# Antibody variants against a helix-hairpin-helix domain-containing protein

The target was a helix-hairpin-helix domain-containing protein from Bacteria candidate phyla.

Target sequence: MAHPEPAEVPMAERVPVNTADFRKLLELPGVGLEQAERIVQFRRVHGPIVNDSELSRVLGWRALDESLWGRVDYRSV

Starting antibody Fv, numbered sequentially along each chain: VH: EVQLVESGGGLVQPGGSLRLSCAASGFDIFWYDMHWVRQAPGQGLEWVAYINSLFDSTSYADSVKGRFTISADTSKNTAYLQMNSLRAEDTAVYYCARPRPPDDGQRNLGSLEYWGQGTLVTVSS VL: DIQMTQSPSSLSASVGDRVTITCRASQSIGNNLAWYQQKPGKAPKLLIYSASSLQSGVPSRFSGSRSGTDFTLTISSLQPEDFATYYCQQFNSYTHRSTFGQGTKVEIK

A model of the two together, with the target as the first chain:
Amino acid sequence: MAHPEPAEVPMAERVPVNTADFRKLLELPGVGLEQAERIVQFRRVHGPIVNDSELSRVLGWRALDESLWGRVDYRSV
Amino acid sequence: EVQLVESGGGLVQPGGSLRLSCAASGFDIFWYDMHWVRQAPGQGLEWVAYINSLFDSTSYADSVKGRFTISADTSKNTAYLQMNSLRAEDTAVYYCARPRPPDDGQRNLGSLEYWGQGTLVTVSS
Amino acid sequence: DIQMTQSPSSLSASVGDRVTITCRASQSIGNNLAWYQQKPGKAPKLLIYSASSLQSGVPSRFSGSRSGTDFTLTISSLQPEDFATYYCQQFNSYTHRSTFGQGTKVEIK
């Protein structure tokens, strides 16, 4: 069942990209092994990802895909 | 163990070209920023160039912009400095360097934790 | 570019002395400043990162501090092995450009 309204995802259900483990990251739409590795390596080497624009650059995308809107947050803890 | 080994230095005439290599081991240069820093004989340190392979981003000191090109071949885990239109003032020991990762929760880039041994470039007629 | 004005250019001190070296940034750089030690014929060695954080393996007599755009490296009790040249360095994370101070040569006795 596809969820057509990512803005309705409660904050508590969002994936915290800066602390989530590899397996949790793979649950995100469009995030496969390569994308999850990019997230984990970036946060280790450069520190926390700060916003959607930077996440899209880390993933190698021109802009953050709509399937991820409202599905992530950037909390560091 | 992290190691950086520079090579390709030597004697070259003004106007000539050289390509320096920085062979990295113990880490994947795709994920880390890489820098070149030089030191003319008896002089201080001068930052030269930066590359981030993840974002394909580069930057250069004004003294070398337009003449030097930093690049990386991630399949060989090696960074390069292509130096063209060399001048006497480019005579220096050239180091490659890698920054340390930041402390947890911080974004502190550019503190150069690992350095190679350096390679000497002499530009002389 | 952000210029780093380092002072003094050289100093002489005795073993056991407290030594201070300063760098001033031409504009705000936050805590994005590092200190290096270099001995003749060797690559530089990172001492301090983030203005005041001590790099692993560096003796605790080294410390760094910041007041606005003024940064200080302190050696609380100078040792014979501290004969070296010291450099500050800023890295601009927005432009990805960096500059070093001119260096301070510390001579023992």

All structures were computed, and effects on binding were inferred from them rather than measured.

## 1. H:Leu109 to Gln

H:Leu109, in CDR-H3 of the heavy chain (H:), rested against target His46 (target residues carry no prefix). With Gln in its place, the variant was predicted to bind better and became the running best. Gln made no lasting target contact, so the contacts did not explain the gain.

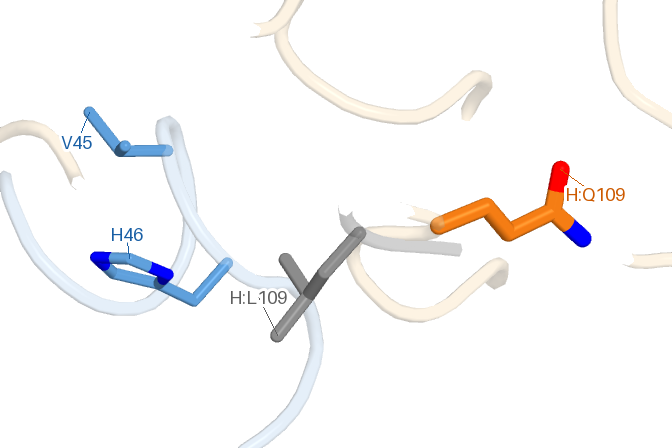
H:Leu109 to Gln near Val45 and His46, with the old side chain gray, the new one orange and target residues blue. These views use one predicted model apiece and draw its polar contacts as dashes; the text follows the consensus of the predictions, so the two can differ.

## 2. H:Gly105 to Trp

H:Gly105, in CDR-H3, only grazed Pro48. The predicted effect of Trp was strongly negative. Its ring reached Asn18, Thr19 and Ser76, outside the main site, and accommodating so bulky a group may have strained the loop.

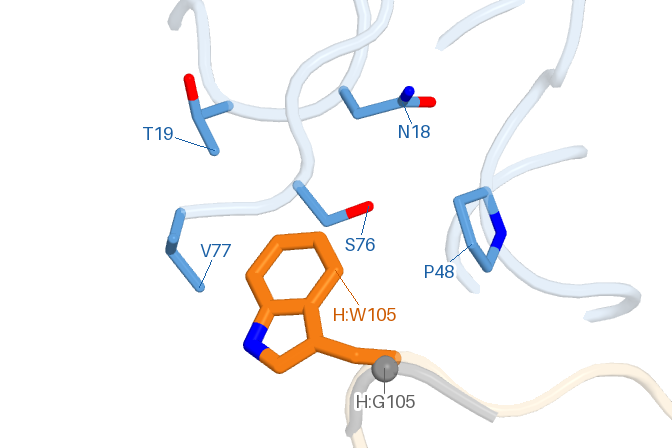
H:Gly105 to Trp with Asn18, Thr19, Pro48, Ser76 and Val77.

## 3. H:Ser57 to Asp and H:Asn108 to Ser

H:Ser57, in CDR-H2, had no stable contact. H:Asn108, in CDR-H3, lay against His46, hydrogen-bonding to it both backbone to backbone and separately. The pair was predicted to improve binding and was carried forward.

H:Asp57 formed a salt bridge with target Arg57, to which H:Phe55 gained a backbone hydrogen bond. H:Ser108 kept the packing and backbone pairing with His46. Charge complementarity was a plausible cause, although neither change was tested alone.

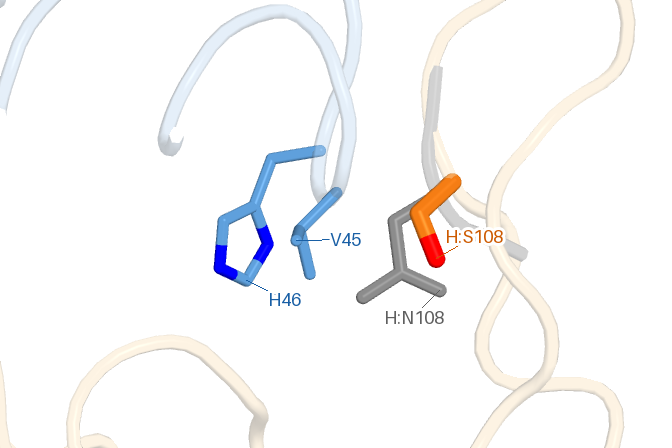
H:Asn108 to Ser beside Val45 and His46.

## 4. H:Asn52 to Tyr, L:Tyr94 to Ala and L:His96 to Asn

H:Asn52, in CDR-H2, brushed His46, while the light-chain (L:) residues, both in CDR-L3, had no persistent target contact. This variant was predicted to bind better and became the running best.

H:Tyr52 packed against Phe42, and the light-chain positions still made no steady contact. Backbone hydrogen bonds linking H:Trp31 and H:Arg107 with His46 were lost. Covering the hydrophobic ring of Phe42 may have outweighed that loss, but indirect light-chain effects could not be excluded.

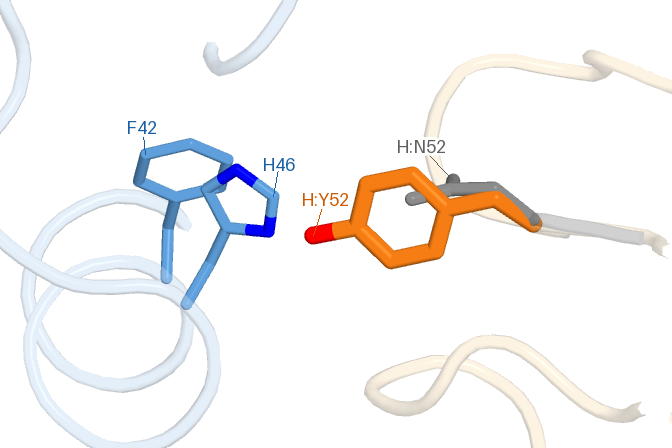
H:Asn52 to Tyr with Phe42 and His46.

## 5. H:Tyr32 to Val

H:Tyr32, in CDR-H1, hydrogen-bonded to Arg44 and leaned on Val45. Predicted binding was worse with Val, which was not kept. It still met Val45, but the short, nonpolar side chain lost the bond to Arg44, the likely cost.

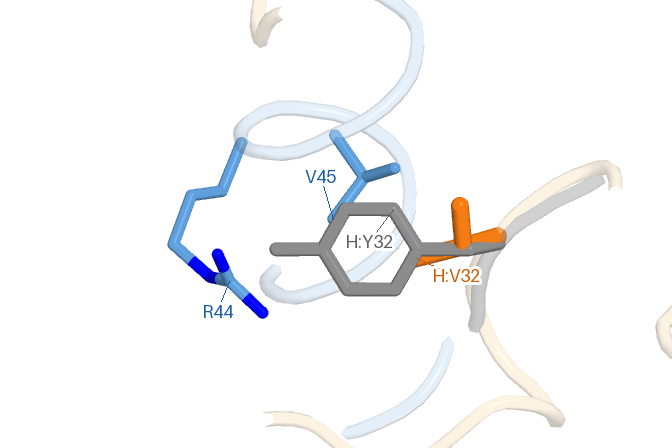
H:Tyr32 to Val beside Arg44 and Val45.

## 6. H:Tyr52 to Trp and H:Pro102 to Phe

H:Tyr52 covered Phe42, and H:Pro102, in CDR-H3, sat against Val45 and His46. Together the changes had a large negative predicted effect.

H:Trp52 left Phe42 for His46. H:Phe102 formed backbone hydrogen bonds with Arg44 and Val45 and packed along His46, Gly47 and Pro48. The bonds lost in variant 4 returned, but H:Ser108 lost its hold on His46, and H:Arg107 left Gly47. The larger rings probably crowded this region.

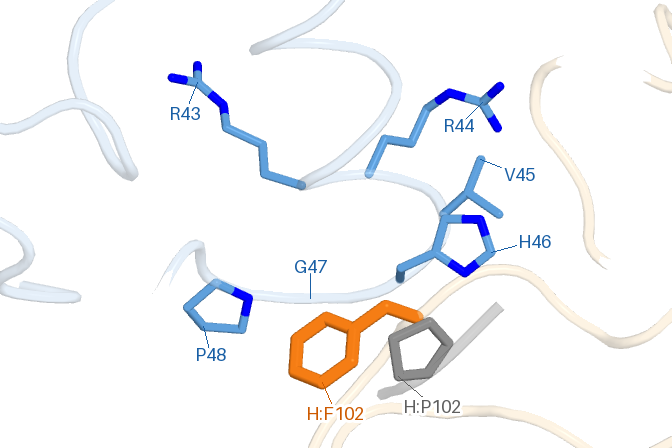
H:Pro102 to Phe along the stretch from Arg43 to Pro48.

## 7. H:Ser108 to Tyr

H:Ser108 touched His46 and paired with its backbone. Tyr left predicted binding essentially unchanged and was not adopted. Both interactions persisted, while H:Arg107 shifted its packing from Gly47 to Val50. A contact made through the backbone presumably depended little on the side chain.

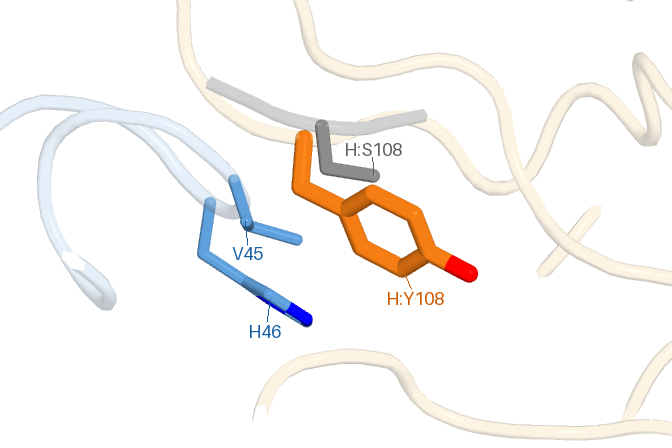
H:Ser108 to Tyr beside Val45 and His46.

## 8. H:Tyr52 to Leu, H:Phe55 to Gly and H:Arg107 to Met

H:Tyr52 contacted Phe42, and H:Phe55, in CDR-H2, nestled among Phe42, Arg57 and Val58. H:Arg107, in CDR-H3, lay over Gly47 and Pro48, hydrogen-bonded to His46 and the Pro48 backbone, and formed a salt bridge with Glu54.

The variant was predicted to bind far worse, and no reliable complex emerged. Removing aromatic packing and a charge pair together was the probable cause.

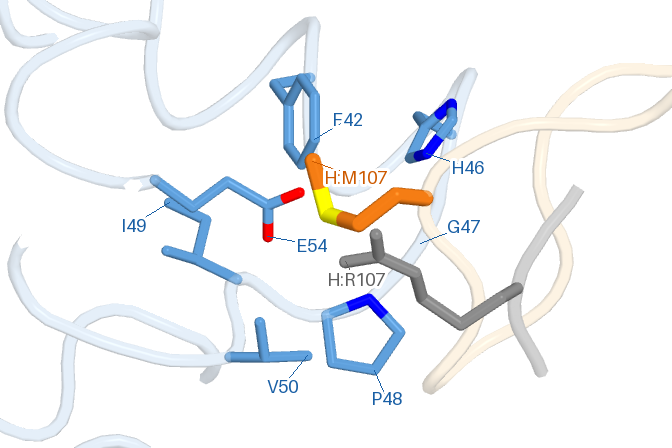
H:Arg107 to Met, laid onto the earlier design's pose, with Phe42, His46 to Val50, and Glu54.

## 9. H:Pro101 to Ile

H:Pro101, in CDR-H3, lightly touched Arg44 and Val45. The predicted effect of Ile was neutral, so Pro stayed. Ile merely skimmed Arg44, suggesting that this position contributed little directly.

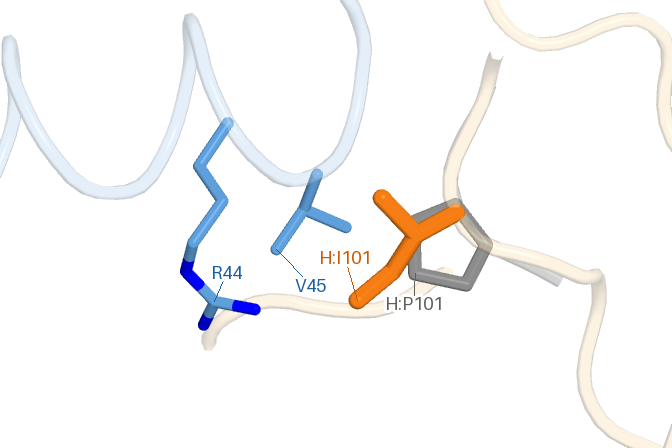
H:Pro101 to Ile near Arg44 and Val45.

## 10. H:Leu54 to Thr, H:Asp57 to Tyr and H:Arg107 to Tyr

H:Leu54, in CDR-H2, packed against Arg38 and Phe42, while H:Asp57 and H:Arg107 paired with Arg57 and Glu54, respectively. The predicted effect was severely negative, and the binding orientation became uncertain. Neutral tyrosines could not form salt bridges, and Thr offered less hydrophobic surface; any of these losses may have contributed.

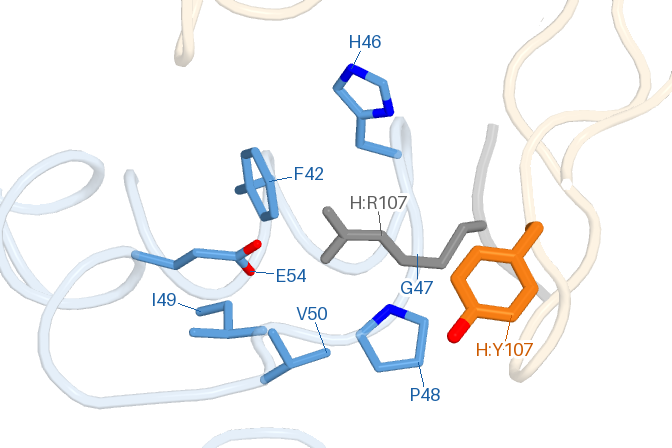
H:Arg107 to Tyr with Phe42, His46 to Val50, and Glu54.

## 11. H:Phe30 to Arg, H:Phe55 to Ser and H:Pro101 to Gly

H:Phe30, in CDR-H1, grazed Arg38, H:Phe55 lay among Phe42, Arg57 and Val58, and H:Pro101 was peripheral. Predicted binding fell sharply, leaving no trustworthy placement. Loss of the H:Phe55 ring was one candidate cause, alongside repulsion from Arg38 and a more flexible CDR-H3.

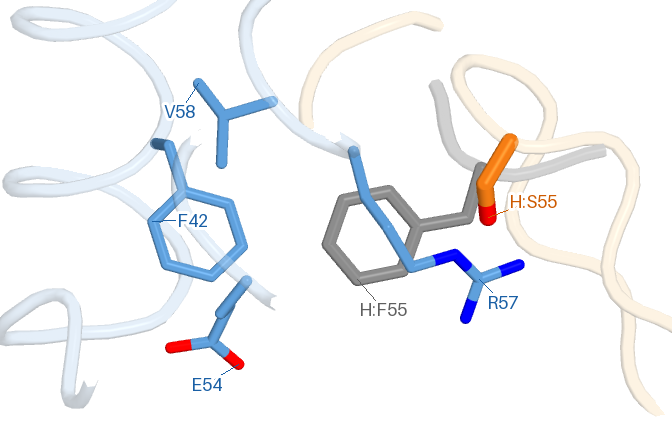
H:Phe55 to Ser, laid onto the earlier design's pose, with Phe42, Glu54, Arg57 and Val58.

## 12. H:Tyr52 to His, H:Phe55 to Tyr and H:Gly105 to Ala

H:Tyr52 and H:Phe55 both met Phe42, and H:Gly105 lay just within reach of Pro48. This combination was predicted to bind much worse and gave no dependable structure of the complex. More polar rings may have suited the hydrophobic patch poorly, though a contribution from Ala remained possible.

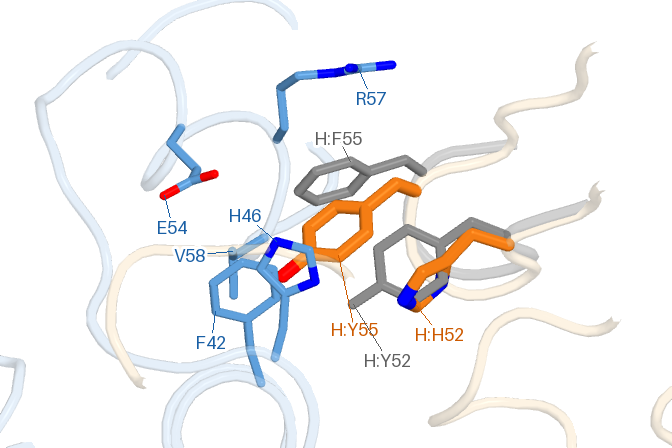
H:Phe55 to Tyr and H:Tyr52 to His, laid onto the earlier design's pose, with Phe42, His46, Glu54, Arg57 and Val58.

## 13. H:Tyr32 to His and H:Phe55 to Arg

H:Tyr32 engaged Arg44 and Val45, and H:Phe55 adjoined Phe42, Arg57 and Val58. The predicted effect was strongly negative, with the antibody no longer placed convincingly. Arg would have brought positive charge beside target Arg57, and the shorter His may have fallen short of Arg44.

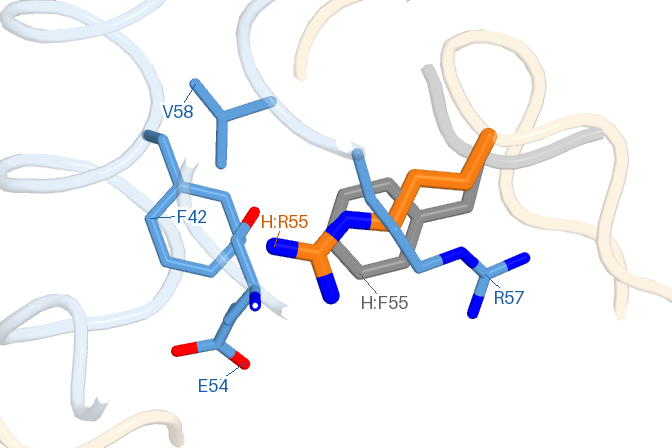
H:Phe55 to Arg, laid onto the earlier design's pose, with Phe42, Glu54, Arg57 and Val58.

## 14. H:Arg107 to Leu and H:Ser108 to Lys

H:Arg107 linked His46, Gly47, Pro48 and Glu54, while H:Ser108 held His46. The variant was predicted to bind far worse. H:Lys108 preserved the His46 contacts, but H:Leu107 touched only Gly47. The lost salt bridge and hydrogen bonds were the likelier cause, although Lys was not tested separately.

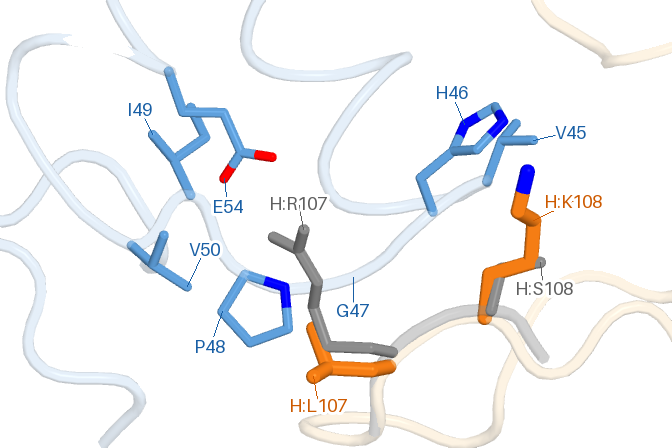
H:Arg107 to Leu and H:Ser108 to Lys with Val45 to Val50 and Glu54.

## 15. H:Gly105 to Leu

H:Gly105 had only marginal contact with Pro48. Leu made no appreciable difference to predicted binding and was not retained. It reached Ser76, and H:Tyr52 gained a hydrogen bond to His46. The position apparently had room for Leu, unlike the larger Trp.

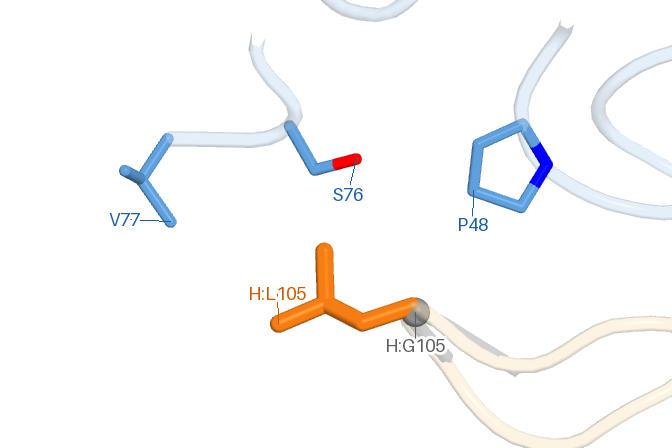
H:Gly105 to Leu with Pro48, Ser76 and Val77.

## The best design and what the target favors

Variant 4 was the best overall, carrying H:Tyr52, H:Asp57, H:Ser108, H:Gln109, L:Ala94 and L:Asn96. Its interface was modelled with confidence, and it was predicted to bind far better than the starting design.

Final sequence: VH: EVQLVESGGGLVQPGGSLRLSCAASGFDIFWYDMHWVRQAPGQGLEWVAYIYSLFDDTSYADSVKGRFTISADTSKNTAYLQMNSLRAEDTAVYYCARPRPPDDGQRSQGSLEYWGQGTLVTVSS VL: DIQMTQSPSSLSASVGDRVTITCRASQSIGNNLAWYQQKPGKAPKLLIYSASSLQSGVPSRFSGSRSGTDFTLTISSLQPEDFATYYCQQFNSATNRSTFGQGTKVEIK

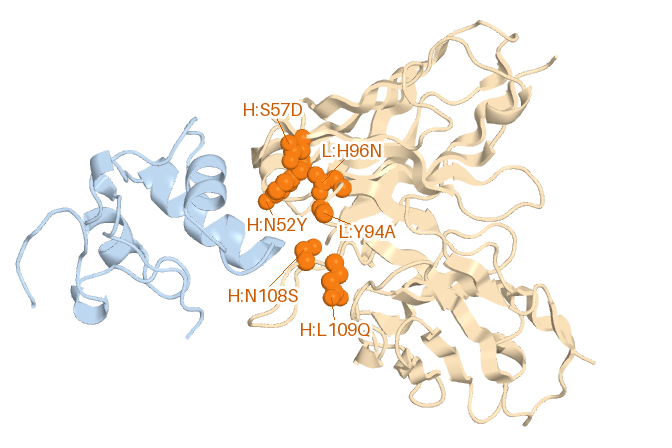
The final complex, with the target pale blue, the binder pale orange and side chains that differ from the start as orange spheres.

The predictions favored a heavy-chain interface with aromatic and aliphatic side chains around Phe42, supplied by H:Tyr52, H:Leu54 and H:Phe55. They also favored complementary charges, with H:Asp57 facing Arg57 and H:Arg107 facing Glu54, and a hydrogen-bonding Tyr at H:32 for Arg44. H:Trp31, never varied, covered Glu37, Arg38 and Gln41. His46 was held partly by H:Pro102 and the backbone of H:108, where Ser and Tyr served about equally, while H:109 did better as Gln than as Leu.

The predictions argued against Trp at H:105, against enlarging H:52 and H:102 together, and against replacing H:Phe55 or H:Arg107. Every variant lacking either of those two residues was predicted to bind far worse, although each also carried other changes.